Nanobody swaps against the molybdopterin synthase sulfur carrier subunit

The target is the bacterial molybdopterin synthase sulfur carrier subunit.

Target sequence: MTVKVNISYFAWLRERAGVETEQFETSAQTPAQLWTELDARHDFNTERRHLKVAVNDAFSSWDASLADGDRIVFIPPVSGG

Starting nanobody, numbered sequentially along the chain: DVQLVESGGGLVQAGGSLRLSCAASGFTFSDNYMYWGRQAPGKGREWVSGINAGRGRTAYASSVKGRFTISRDNAKNTLYLQMNNLKPEDTALYYCVKEPEGDGKSRTYSFEDNYWGQGTQVTVSS

Here is the predicted structure of the unmutated complex.
């Protein structure tokens, strides 16, 4: 079973992905599974422990259930500056 | 004319192993992220494992991690999936998959827009 989600990349993730946003059909059921797929796809070379994830404008657990139409944002840690 | 030809499927008992191959042509294989998808009877298609062109970074669906190993041989334009400790739930038609080229703006990626091979059947008996 697949869902279509809308992904926005923040900061250097956007540069590495080569796109600002993408709509992505995935069989991933959680943000953790989704990141696994996207990390390989875009070669972000970043473990998810270094990121936060937001789903529909709220910070989310990595084990939350994804739903069709969800808006997903992957956020690297803020450096304080 | 992208072509992807899978092989290596078959009937195997639970606990057994198979190695799938995908011969690719019609694009610069070494520059492309490649993945294996599968479709079990009566279910939708799912992403199984992917491998990037650059550093060869690999990733696996949780249902197969530790049992499957994706690899590529860029000199032979061939993608591989080593499947160990096979389970009845791994029974599916397995596909080699290439995504379309991006245009540098917003992208839409759906399974319909990808390039899929004809698939190779894996059947795992209990």

All structures and outcomes here come from computed predictions, and none from measured binding.

Trial 1 makes the swap Tyr33→Ser in the binder's CDR1 and comes out far behind the starting design in the prediction. Tyr33 rests against Ala40 and Arg41 on a target helix, and with serine the complex can no longer be modelled confidently. Serine is probably too small to cover the surface that the ring covers. Tyr33 stays.

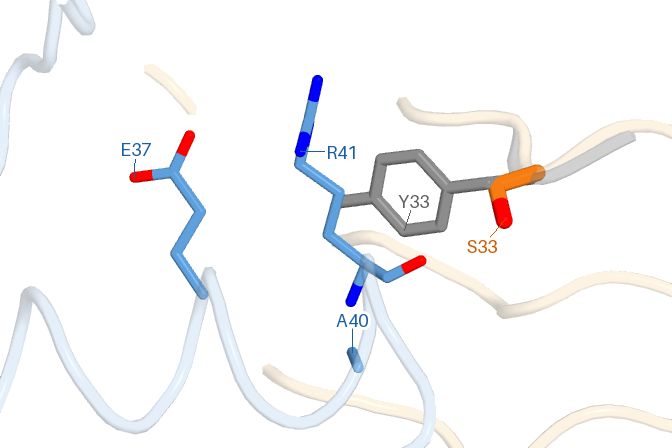
Tyr33→Ser is laid onto the earlier design's pose near target Glu37, Ala40 and Arg41, with the old side chain gray, the new one orange and the target's residues blue. Throughout, dashed lines are the polar contacts of just the one model drawn; the description keeps to bonds found in a majority of the models.

Trial 2 tries Tyr33→Leu, which also lands far behind. The tyrosine's fit against target Ala40 and Arg41 gives way to an uncertain placement of the binder. Leucine is hydrophobic and larger than serine, so greasy bulk alone seems unable to replace a flat ring. The swap is dropped.

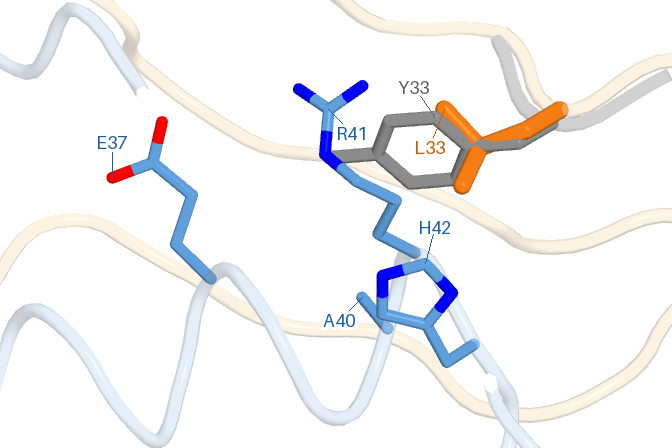
Tyr33→Leu is shown with target Glu37, Ala40, Arg41 and His42.

In trial 3, Tyr33→Arg comes out far behind in the prediction, again without a reliable model of the complex. Arginine has ample reach, but it lacks the aromatic ring and would bring positive charge toward target Arg41. Either could account for the result, and the starting sequence remains the best design so far.

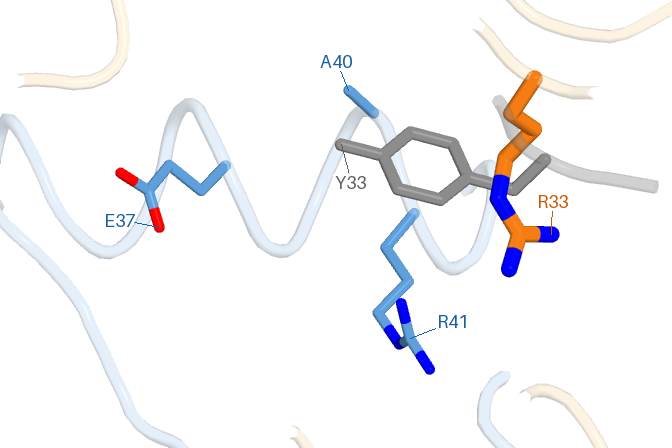
Tyr33→Arg appears beside target Glu37, Ala40 and Arg41.

Trial 4 makes Glu99→Arg in CDR3, and the prediction puts it far behind. Glu99 lies against target Arg41 and forms a salt bridge with it, while the variant yields no dependable arrangement to inspect. Reversing the charge presumably turns that attraction into repulsion, so Glu99 is kept.

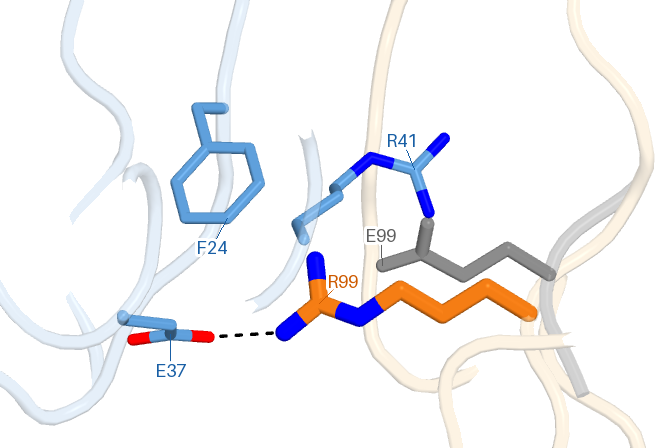
Glu99→Arg is drawn with target Phe24, Glu37 and Arg41.

Trial 5, Arg57→Asn in CDR2, comes out ahead. The arginine forms a salt bridge with target Asp39 and both touches and hydrogen-bonds to Asn45 in a target loop. Asparagine gives these up and hydrogen-bonds to target Asp43. The contacts alone do not explain the gain, though a short, neutral side chain may cost less to hold in place than a long, flexible one. Asn57 is carried forward.

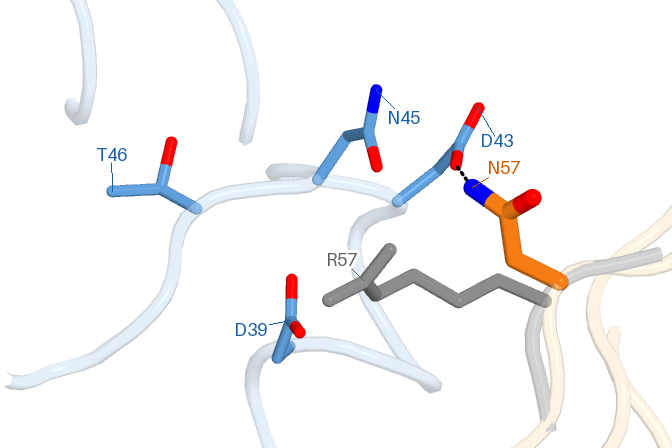
Arg57→Asn is shown among target Asp39, Asp43, Asn45 and Thr46.

Trial 6 combines Ser106→Tyr, Thr108→Ile and Ser110→Asn in CDR3, and it moves ahead of the best design so far. Binder position 106 trades a hydrogen bond to target Thr21 for packing against it. Ile108 leans on target Gln23 as the threonine did. Asn110, like the serine, only grazes target Lys4 and Glu25, and it also brushes Gln23.

Nearby, binder Lys105 gains backbone-to-backbone hydrogen bonds with target Glu20 and Thr21. These lengthen the pairing that binder Arg107 and Tyr109 already make with the target strand from Thr21 to Glu25. Tyrosine and isoleucine both suit extended strands and may encourage this, but no single swap can take the credit. All three are kept.

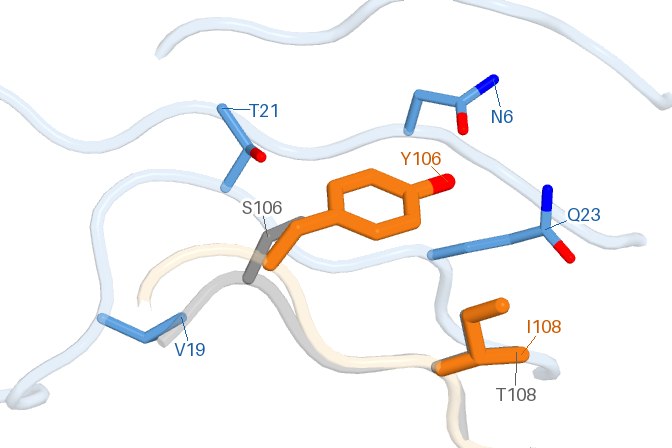
Ser106→Tyr and Thr108→Ile are shown with target Asn6, Val19, Thr21 and Gln23.

Trial 7 combines Asn57→Arg in CDR2 with Lys105→Arg and Glu112→Thr in CDR3, and it comes out behind. Asn57, which by now hydrogen-bonds to the backbone of target Asp39, gives way to an arginine that restores the Asp39 salt bridge and the Asn45 contacts and also touches Asp43. Binder Arg105 keeps the backbone pairing with target Glu20, but loses the lysine's packing there and its pairing with Thr21. Position 112 loses a faint contact with target Glu25, and the binder's framework Trp47 no longer rests on target Thr36.

Trial 5 suggests that Arg57 bears part of the cost, and the shorter strand pairing may add to it, though this trial cannot separate them. None of these swaps is kept.

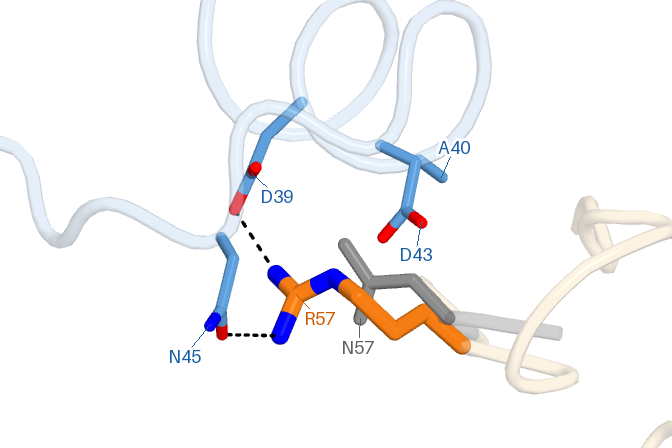
Asn57→Arg is drawn beside target Asp39, Ala40, Asp43 and Asn45.

With Asp103→Ser in CDR3, trial 8 comes out ahead in the prediction. Neither residue makes lasting contact with the target, and the one change elsewhere is that binder Tyr109 stops touching target Glu22. The contacts leave the gain unexplained. Removing a negative charge may help against an acidic target, or the loop may settle differently. Ser103 joins the best design so far.

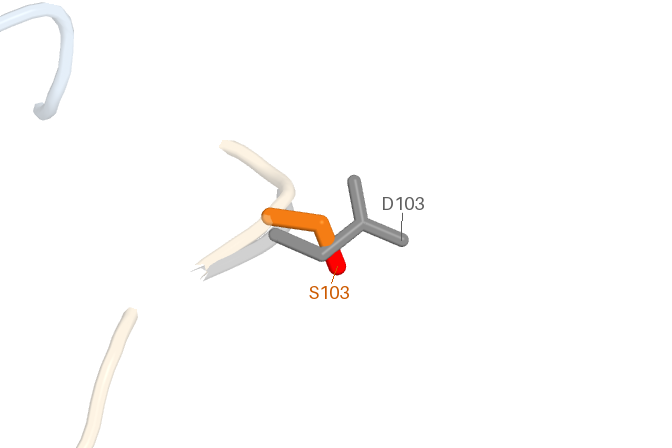
Asp103→Ser is shown with no target residue close enough to draw.

Trial 9 tests Asn52→His in CDR2 and finishes about level. Asn52 hydrogen-bonds to the backbone of target Ala40 and Arg41, near the end of the helix, and sits against Asp43. Histidine preserves all of this and adds contact with target His42. Its ring nitrogens can apparently stand in for the amide, while the extra contact brings no evident benefit. Asn52 stays.

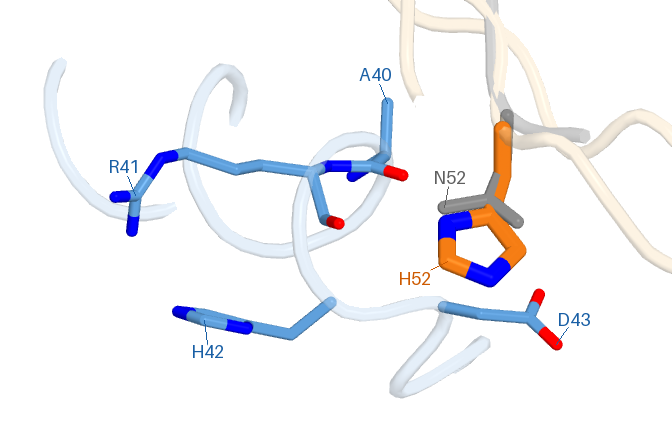
Asn52→His appears with target Ala40, Arg41, His42 and Asp43.

In trial 10, Tyr109→Arg in CDR3 falls behind. The backbone hydrogen bonds to target Gln23 and Glu25 survive, as does the contact with Phe24. Where the tyrosine lay against target Arg41, however, there are now two positive charges close together, and binder Ile108 also loses its packing with Gln23. Repulsion is a plausible cause, and the swap is discarded.

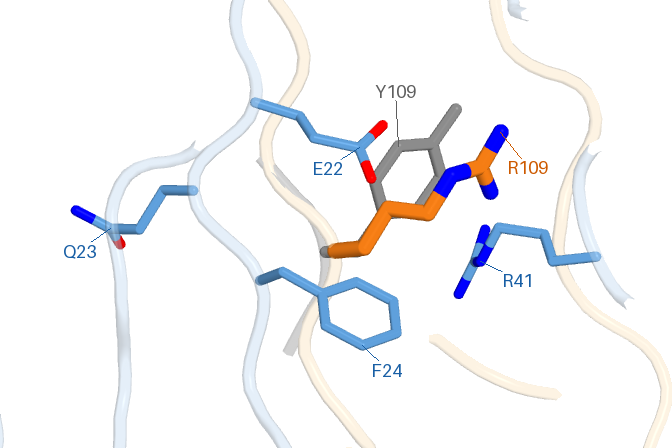
Tyr109→Arg is shown with target Glu22, Gln23, Phe24 and Arg41.

Trial 11 makes Asn52→Trp, which the prediction places far behind. Tryptophan touches target His42 and Asp43, as histidine did, but loses the hydrogen bonds to the backbone of Ala40 and Arg41. Since asparagine and histidine both make those bonds and fare alike, the bonds look like the main job of this position, and the indole is probably too bulky to line up for them. Asn52 is retained.

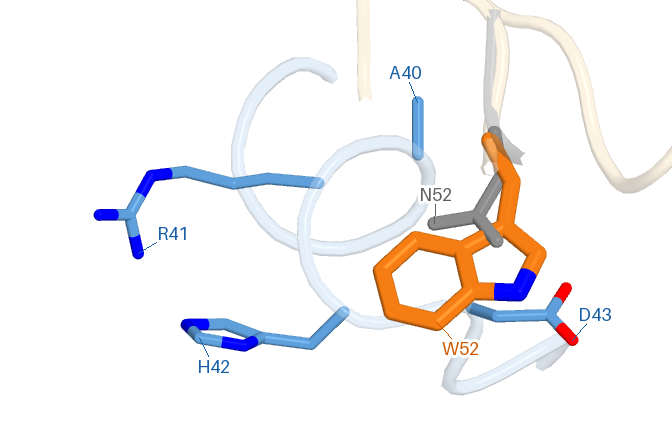
Asn52→Trp is drawn with target Ala40, Arg41, His42 and Asp43.

Trial 12, Tyr109→Val, comes out about even with the best design so far. Valine keeps the backbone pairing with target Gln23 and Glu25 and the packing against Phe24, but does not reach Arg41. Binder Arg107 loses a hydrogen bond to the backbone of target Gly18 and now lies near Arg41, while binder Ile108 again comes away from Gln23.

The ring at 109 thus seems dispensable when a strand-friendly hydrophobic residue replaces it. Because the Ile108 contact is lost here too, that loss alone is unlikely to explain trial 10, which points more toward the arginine at 109 itself. With nothing gained, Tyr109 stays.

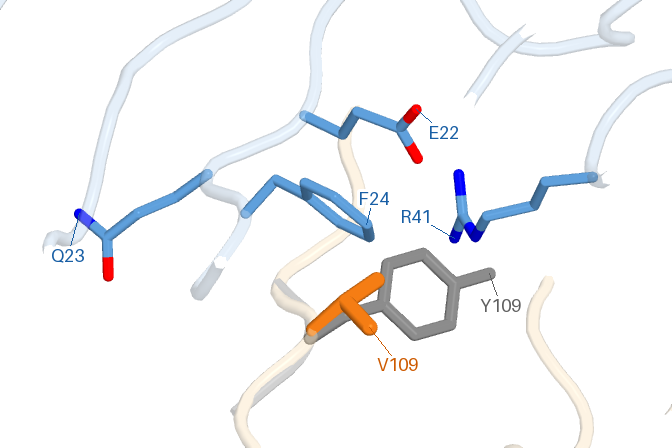
Tyr109→Val appears beside target Glu22, Gln23, Phe24 and Arg41.

Trial 13 swaps Ile108→Gln in CDR3 and comes out far behind. Both side chains lie against target Gln23, so the contacts do not account for the drop. Isoleucine and the original threonine are both branched at the beta carbon, which favors an extended backbone, and glutamine may hold this stretch less well in its pairing shape. Ile108 is kept.

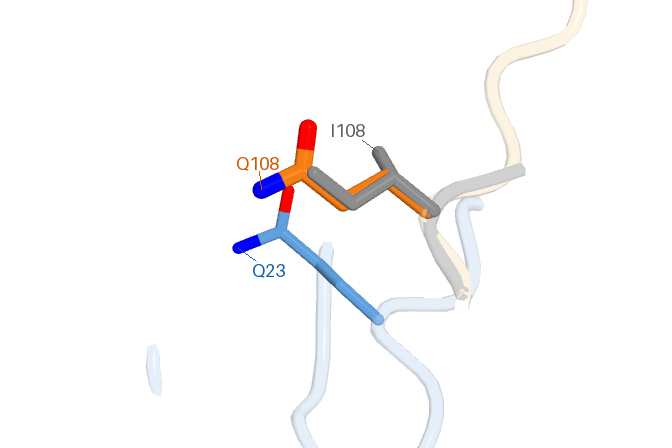
Ile108→Gln is shown next to target Gln23.

For trial 14, Asn110→Arg in CDR3 leaves the prediction essentially unchanged. Asparagine only skims target Lys4, Gln23 and Glu25, whereas arginine settles against Lys4. Either this position contributes little, or the closer contact is offset by bringing two basic side chains together. Asn110 remains.

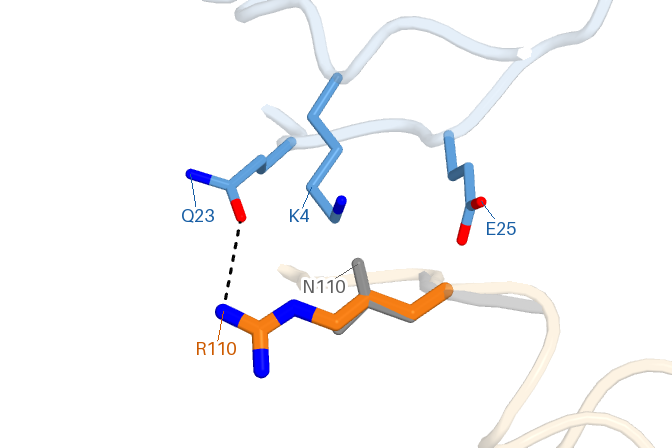
Asn110→Arg is drawn with target Lys4, Gln23 and Glu25.

Trial 15 combines Tyr106→Asp, Tyr109→Asn and Glu112→Phe in CDR3, and it ends up far behind. Beforehand, binder Tyr106 covers target Thr21, Tyr109 pairs with the target strand and touches Phe24 and Arg41, and Glu112 just reaches target Glu25. Afterward, the binder cannot be placed with confidence. Aspartate and asparagine are poor strand formers with little nonpolar surface, which could undermine the pairing, but the effect cannot be assigned to any one swap. All three are dropped.

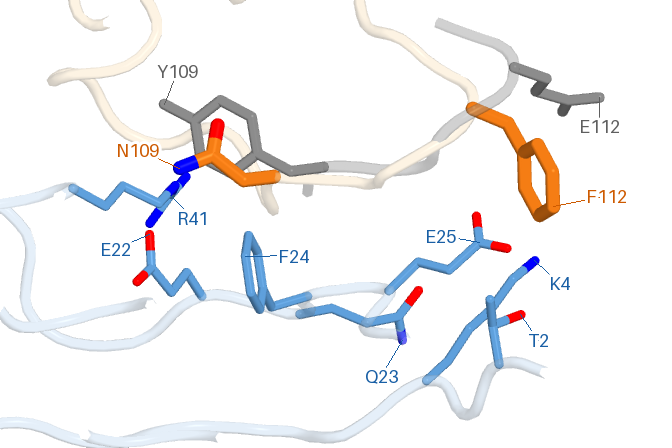
Tyr109→Asn and Glu112→Phe are laid onto the earlier design's pose, with target Thr2, Lys4, Glu22, Gln23, Phe24, Glu25 and Arg41.

Trial 16 tries Ile108→Trp and comes out far behind in the prediction. Isoleucine sits against target Gln23, while the tryptophan variant gives no trustworthy structure of the complex. Taken with the glutamine result, this suggests that compact, beta-branched shape matters more here than hydrophobicity alone. Ile108 stays.

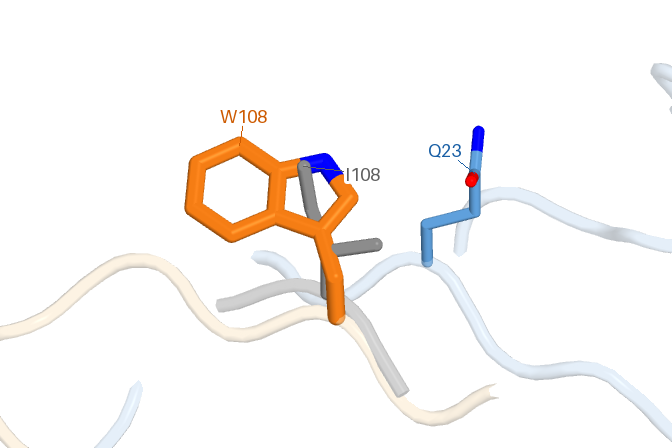
Ile108→Trp is shown beside target Gln23.

The best design overall is the one from trial 8, carrying Arg57→Asn, Asp103→Ser, Ser106→Tyr, Thr108→Ile and Ser110→Asn. It comes out far ahead of the start in the prediction, and its interface is modelled with confidence.

Final sequence: DVQLVESGGGLVQAGGSLRLSCAASGFTFSDNYMYWGRQAPGKGREWVSGINAGRGNTAYASSVKGRFTISRDNAKNTLYLQMNNLKPEDTALYYCVKEPEGSGKYRIYNFEDNYWGQGTQVTVSS

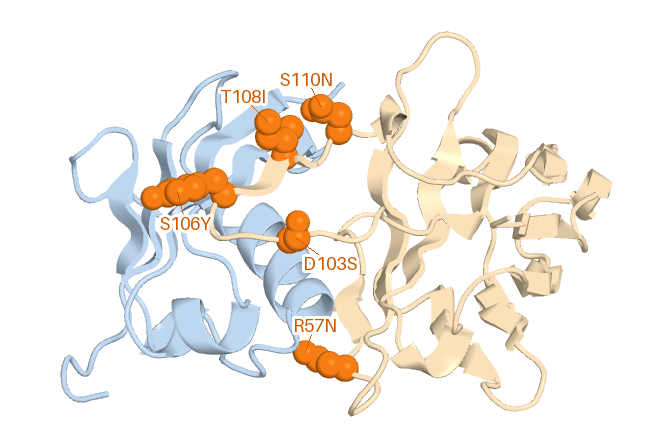
The whole final complex is shown with the target pale blue, the binder pale orange and the side chains that differ from the start as orange spheres.

Against this target, the predictions favor a binder that engages both a strand and a helix. Along the strand, binder Lys105, Arg107 and Tyr109 pair backbone to backbone with the target between Glu20 and Glu25. Lys105 adds a salt bridge to Glu20, and binder Phe111 rests on target Thr2 and Glu25, though it is never varied. The favored side chains are a compact, beta-branched one at binder position 108 and one that packs against target Phe24 at 109, where tyrosine and valine do about equally well. Tyr106 belongs to a favored combination but is not tested alone.

At the helix, the predictions favor surrounding target Arg41 with the binder's aromatic Tyr33, acidic Glu99 and a modestly sized hydrogen-bond donor at 52, either asparagine or histidine. The binder's unvaried Trp47 and Ala59 cover the helix around target Thr36. Neutral asparagine is preferred to arginine at binder position 57, and serine to aspartate at 103, while 110 accepts asparagine or arginine. The predictions argue against serine, leucine or arginine at 33, arginine at 99 or 109 beside target Arg41, tryptophan at 52, and glutamine or tryptophan at 108.